A minibinder against a PD(D/E)XK endonuclease domain

The starting design is a 70-residue minibinder that lays a short strand alongside a strand of its target, a PD(D/E)XK endonuclease domain-containing protein from Paracoccus jeotgali. Its first and third helices cover the neighbouring surface. All structures and effects described here are predictions from a structural model, plausible but untested by experiment.

Target sequence: MGRQLTLPGSHLWDGGPDTGHDPLRAYPEVEPNVISKRAREIGLSGELLVMSKLIRIGFTVLQPPDHLHHDLMMVWQNRLLRVQVKATTRPYKGAYRFTMSKGYRNNPLGTRPYERCDYDLAALVILPEECVFFTAERRERHCLPVSVIAQLRAHPTHSLFEALSELRQTPS

Starting design: SSRRVRRSARVIMDYFRKNASKRRARRIERQVRRILRRPGASPAEKLRALLRLLVENGFRILYISPEFLQ

The two are predicted to dock like this:
């Protein structure tokens, strides 16, 4: 009879008797400092997922020494690209939202948009669904309707190659 | 091509300008410009030198595609 390991703390989840509860699909309502700790964990998990997907497709991938910036680099057609990873766990009003600014929303200085050369490609991660949408479009905020999940599962590399095609045609 | 190498060099310089001390960023910029000015080096050779510079400064290459090794 084989031995099955359980994750530490799995029996401590406050989900009641429903053992099918997935804590990765829930974003708890907690104090801001707890949210900040979960945000770091969510960001790292998303970064690892993006690196895994890029490597499986066959791209050269480099990890910066300080991955807390949620950046990575890849090589495409002898061109080094900076990839900005943003991960989220919950939709709001039917859409996943990704803020590309570097500031915290409640910071007295506010949020600031990324400068023109901060990244070449954005990787927008819907972490509970393990889906990634790639885009070369620059926005202060991206919104992906929840319906995008079916498309991402059906055609997981489509957005990546569309974004790369745009970068090939755009100077800079 | 030379344009792609120059774009890659800009990515590197911008990264260190934002994430490192001013002294380190200036040192990296000088090293990058030295690589770009290498006489007789192909664009591919310059790109490989730029990636080597990244590794020397703490980057980890997680995977090297076969096309890059040529």
């Amino acid at each position: 009879m084989g031995r099955q390991l359980t994750l530490p703390g799995s029996h401590l989840w406050d989900g009641g008797p429903d053992t099918g509860h997935d804590p990765l699909r829930a974003y708890p309502e907690v104090e801001p400092n707890v949210i900040s700790k979960r945000a770091r964990e969510i960001g790292l998990s998303g970064e690892l997922l993006v690196m895994s997907k890029l490597i499986r497709i066959g791209f050269t991938v480099l990890q910066p020494p300080d991955h807390l910036h949620h950046d990575l680099m890849m090589v495409w057609q002898n061109r080094l690209l900076r990839v900005q990873v943003k991960a989220t766990t919950r939709p709001y009003k039917g859409a996943y939202r990704f803020t590309m600014s570097k500031g915290y929303r409640n910071n007295p200085l506010g949020t600031r948009p990324y400068e023109r050369c901060d990244y070449d490609l954005a990787a927008l991660v819907i972490l509970p669904e393990e889906c990634v949408f790639f885009t070369a479009e620059r926005r202060e905020r991206h919104c992906l309707p929840v319906s995008v999940i079916a498309q991402l599962r059906a055609h997981p590399t489509h957005s990546l190659f569309e974004a790369l095609s745009e970068l090939r045609q755009t100077p800079s | 091509s030379s344009r792609r190498v120059r774009r890659s060099a800009r990515v590197i310089m911008d990264y260190f300008r934002k994430n490192a001390s001013k002294r380190r960023a200036r040192r990296i910029e000088r090293q990058v410009r030295r690589i770009l000015r290498r006489p007789g080096a192909s664009p591919a050779e310059k790109l490989r030198a730029l990636l080597r510079l990244l590794v020397e400064n703490g980057f980890r290459i997680l995977y090297i595609s076969p096309e890059f090794l040529q």

Binder residues R60 to Y63 pair with the backbone of target V61 to Q63. Nearby, binder Y15, L51 and F59 cover a largely nonpolar patch that includes target L62, P64, M73 and L80.

In the first round, were the binder to take on L to V at position 62, the predicted result would be a large improvement in binding. Valine keeps the backbone hydrogen bond to target V61 and the packing against M51, V61 and Q63, and it also meets target L62. Side chains branched at the beta carbon favor extended backbones, so valine may steady the paired strand. This variant becomes the parent sequence, the basis for further replacements.

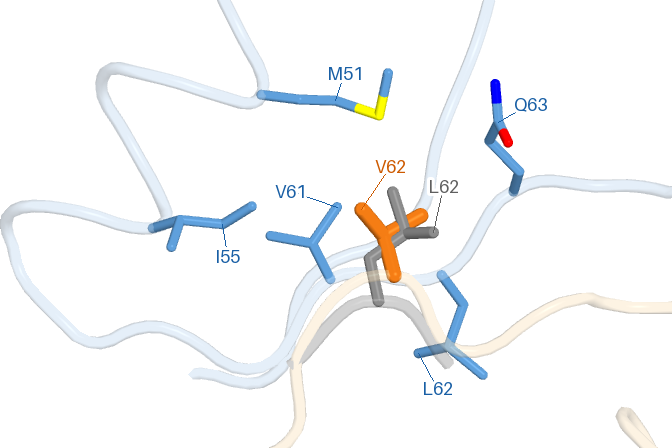
L to V at position 62 beside target M51, V61, L62 and Q63, with the old side chain gray, the new one orange and target residues blue. Throughout, dashed lines are the polar contacts of just the one model drawn; some don't hold up in repeat predictions, and the text doesn't count them.

In round two, V to T at position 11 with L to V at position 47 is likely an improvement. Position 11 trades contact with target M73 for R82, a plausible neighbour for the more polar threonine, while position 47 stays against target N78. Neither replacement can be credited separately, and both enter the parent sequence.

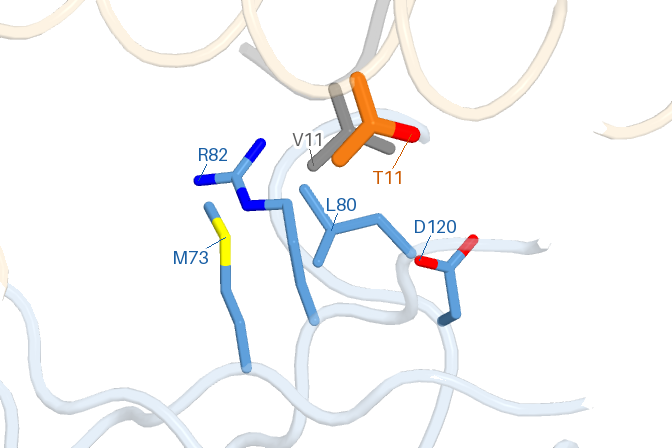
V to T at position 11, with target M73, L80, R82 and D120.

Carrying R to D at position 4, the binder forms an interaction predicted to roughly match that of the parent sequence. Aspartate turns a like-charge encounter with target R168 into a salt bridge but loses contact with Q77. The effects may cancel, or surrounding water may blunt the charges. Arginine stays.

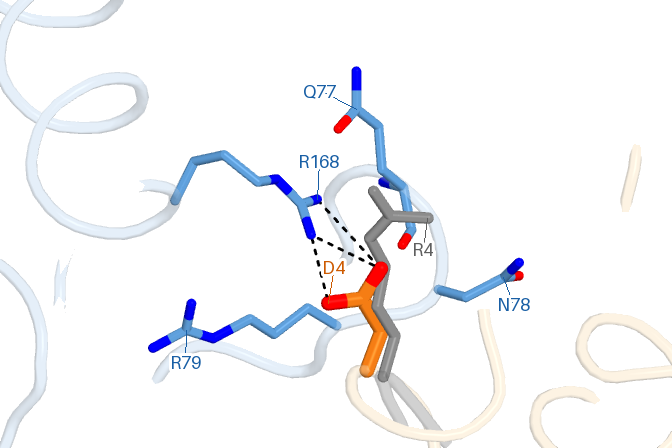
R to D at position 4, with target Q77, N78, R79 and R168.

As a result of Y to F at position 63, predicted affinity holds. Either ring lies against target I55, G58 and F59, and the backbone bond to V61 persists, so the hydroxyl appears dispensable. The parent sequence keeps tyrosine.

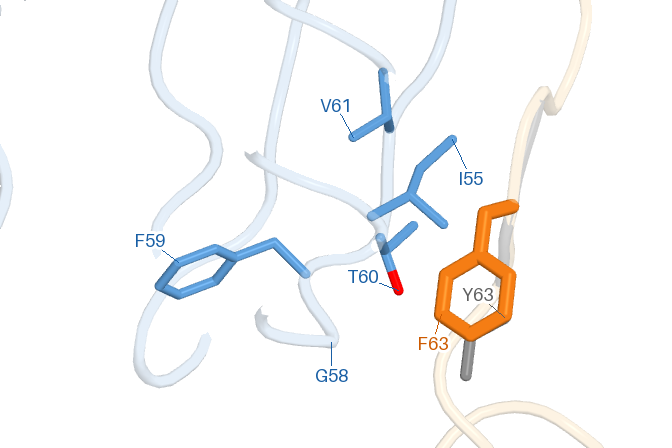
Y to F at position 63, with target I55, G58 and F59.

Were the binder to adopt V to Q at position 5, essentially no change in binding would be expected. Valine only grazes target N78 and glutamine finds no lasting partner, which suggests a peripheral position. The replacement is set aside.

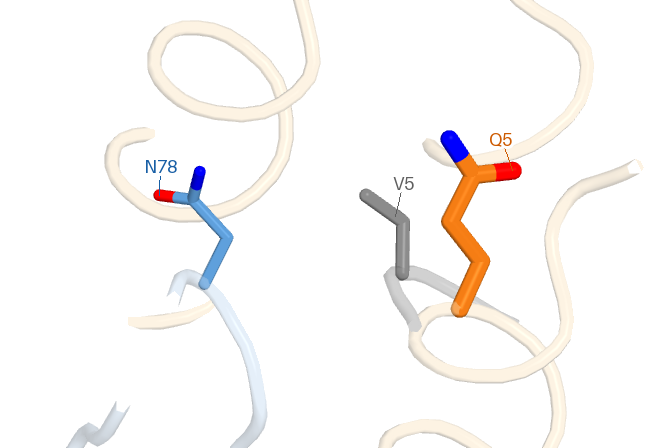
V to Q at position 5, with target N78.

In round six, S to V at position 8 with I to L at position 64 is likely a major setback. Serine hydrogen-bonds to the backbone of target N78 and L80, whereas valine, lacking a hydroxyl, merely rests against R79. Leucine at position 64 packs against target T60, which isoleucine only brushed. The lost bonds are a plausible cause, but either replacement could contribute, and both are dropped.

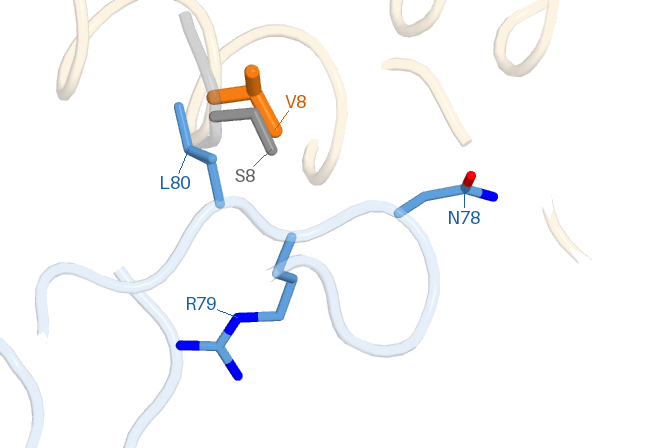
S to V at position 8, with target N78, R79 and L80.

With Y to W at position 15, the modelled interaction is about as strong as that of the parent sequence. The larger ring still covers target P64 and M73, gaining P65 while leaving R82. This patch seems to accept either aromatic side chain, and tyrosine remains.

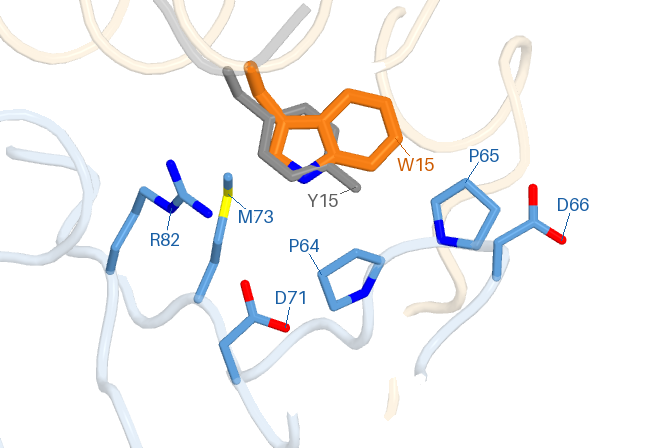
Y to W at position 15, with target P64, P65, M73 and R82.

As a result of R to N at position 4 and S to M at position 8, computed affinity decreases in round eight. Asparagine bonds to the backbone of target Q77. Methionine still touches target L80 but cannot reproduce serine's hydrogen bonds. Since position 4 tolerates aspartate, suspicion falls on the loss of serine, though no round isolates it. Neither replacement is kept.

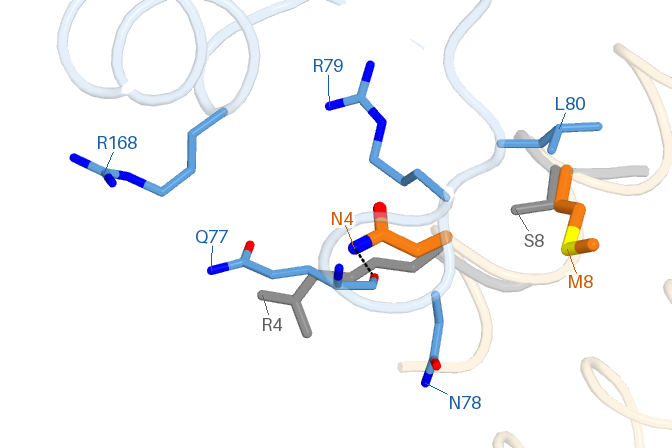
R to N at position 4 and S to M at position 8, with target Q77, N78, R79 and L80.

Were the binder to take on N to I at position 57, the result would be a large predicted loss of binding. Asparagine hardly reaches target P65, and isoleucine makes no steady contact. Binder Y15 loses its packing against target P64, but the contacts do not account for so large an effect. Asparagine is retained.

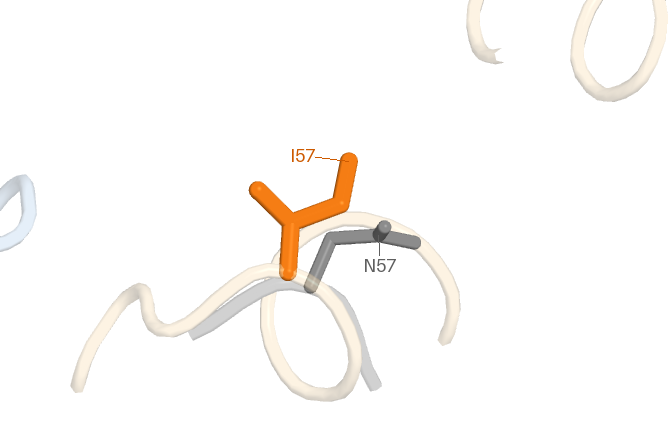
N to I at position 57, with no target residue near enough to draw.

In round ten, I to V at position 64 is likely a setback. Both side chains only skim target T60, but the neighbouring binder S65 loses a hydrogen bond to that residue. Isoleucine may help position this binder loop, and it stays.

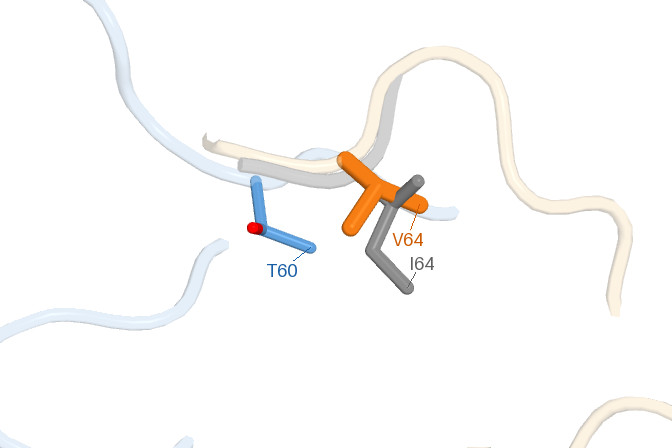
I to V at position 64, with target T60.

Carrying F to Y at position 68, the binder forms an interaction predicted to be stronger than that of the parent sequence. The ring remains against target V75, and tyrosine adds hydrogen bonds to the backbone and side chain of target N78. Its hydroxyl apparently finds polar partners at no cost to packing. The replacement joins the parent sequence.

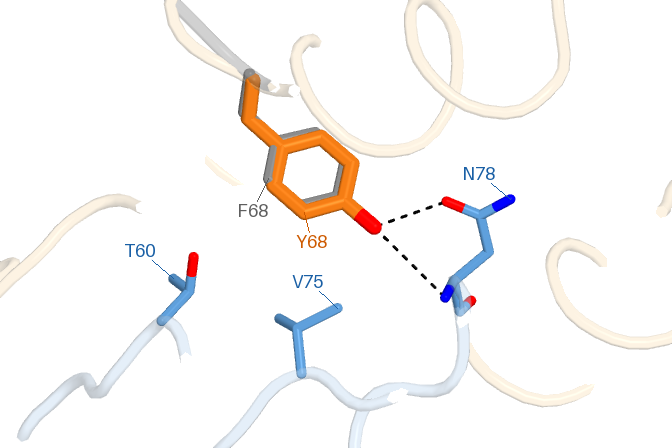
F to Y at position 68, with target T60, V75 and N78.

As a result of F to I at position 59, modelled affinity falls sharply. Phenylalanine spans target L62, Q63, P64, P65 and M73. Isoleucine loses Q63 and P64, and the binder shifts on the target, rearranging the contacts of its first helix. The broad ring probably helps set the binder's orientation, and it is kept.

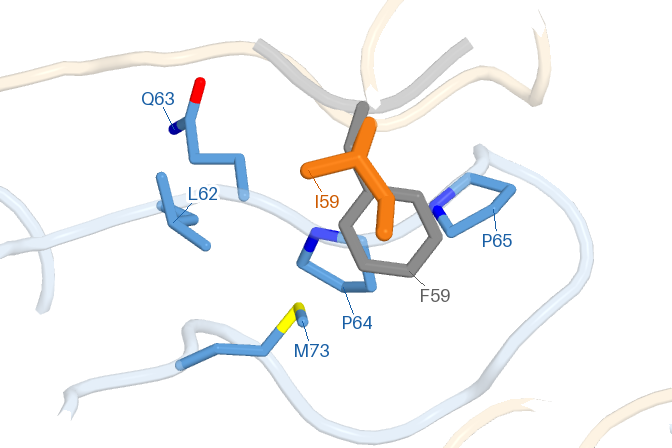
F to I at position 59, with target L62, Q63, P64, P65 and M73.

Were the binder to adopt V to I at position 62, predicted binding would stay about the same. Isoleucine meets the same target residues and preserves the backbone bond to V61. Because it has leucine's size but valine's beta branching, this round supports shape as the reason for the earlier gain. Valine remains.

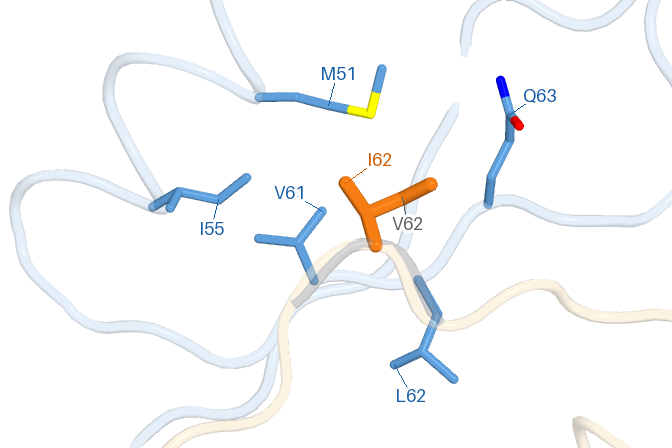
V to I at position 62, with target M51, V61, L62 and Q63.

In round fourteen, L to F at position 54 is likely a severe setback. The ring keeps leucine's contacts with target L62 and L80 and adds M73. However, binder R7 loses its bond to the backbone of target T170, and binder T11 leaves target R82. The extra bulk may displace the first helix, and leucine is retained.

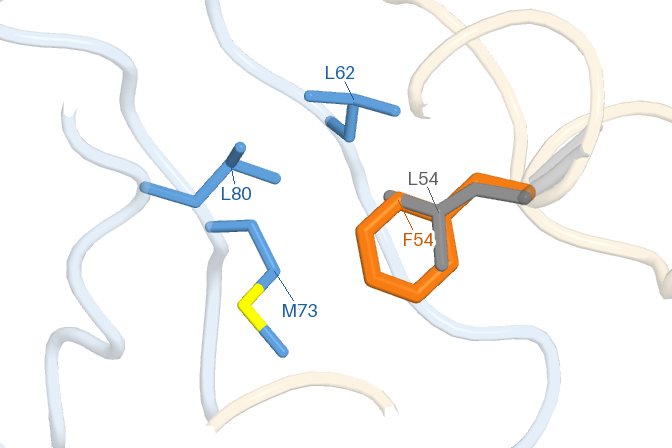
L to F at position 54, with target L62, M73 and L80.

Carrying Y to V at position 63, the binder is expected to bind more weakly than the parent sequence. Valine preserves the strand pairing and touches target I55, T60 and V61, but no longer covers G58 and F59. New hydrogen bonds from binder S65 to the target backbone apparently cannot make up for the missing ring. Tyrosine stays.

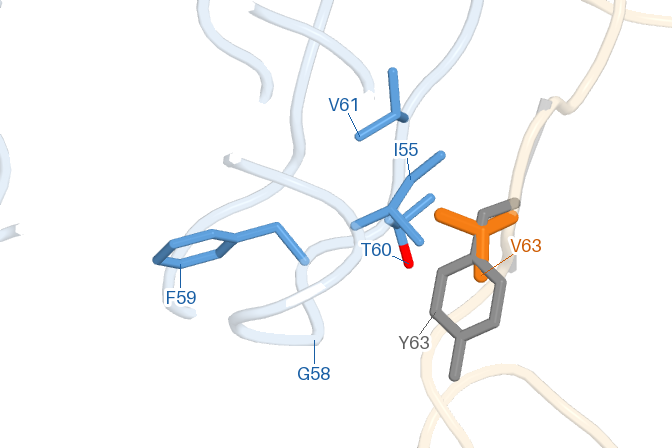
Y to V at position 63, with target I55, G58, F59, T60 and V61.

The best design overall combines V to T at position 11, L to V at positions 47 and 62, and F to Y at position 68. It is predicted to bind far better than the starting design, and its interface is modelled with confidence.

Final design: SSRRVRRSARTIMDYFRKNASKRRARRIERQVRRILRRPGASPAEKVRALLRLLVENGFRIVYISPEYLQ

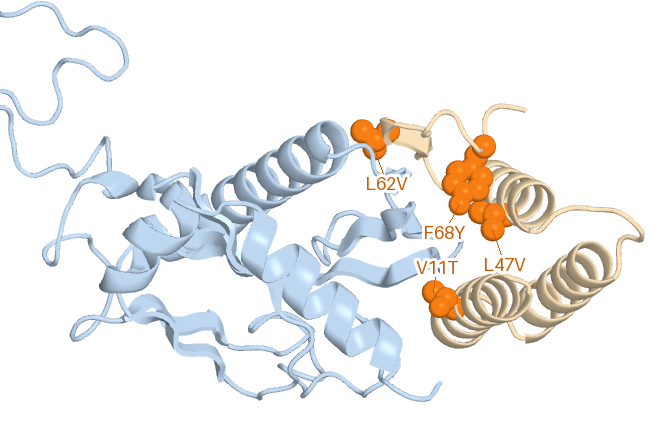
The whole final complex, with the target pale blue, the binder pale orange and side chains that differ from the start as orange spheres.

Against this target, the predictions favor a binder strand paired with target V61 to Q63, bearing valine or isoleucine at position 62 and an aromatic ring at 63. Around the strand they favor phenylalanine at 59, leucine at 54 and tyrosine or tryptophan at 15 to cover the nonpolar patch. The target loop around N78 appears to suit hydroxyl groups, from tyrosine at 68 and probably serine at 8. Threonine at 11 and valine at 47 are supported only as a pair, while positions 4 and 5 show some tolerance.

The predictions argue against exchanging the rings at 59 and 63 for smaller branched side chains, adding bulk at 54 and, less certainly, placing a nonpolar residue at 8. They also favor keeping binder N57 and I64, even though these residues scarcely meet the target.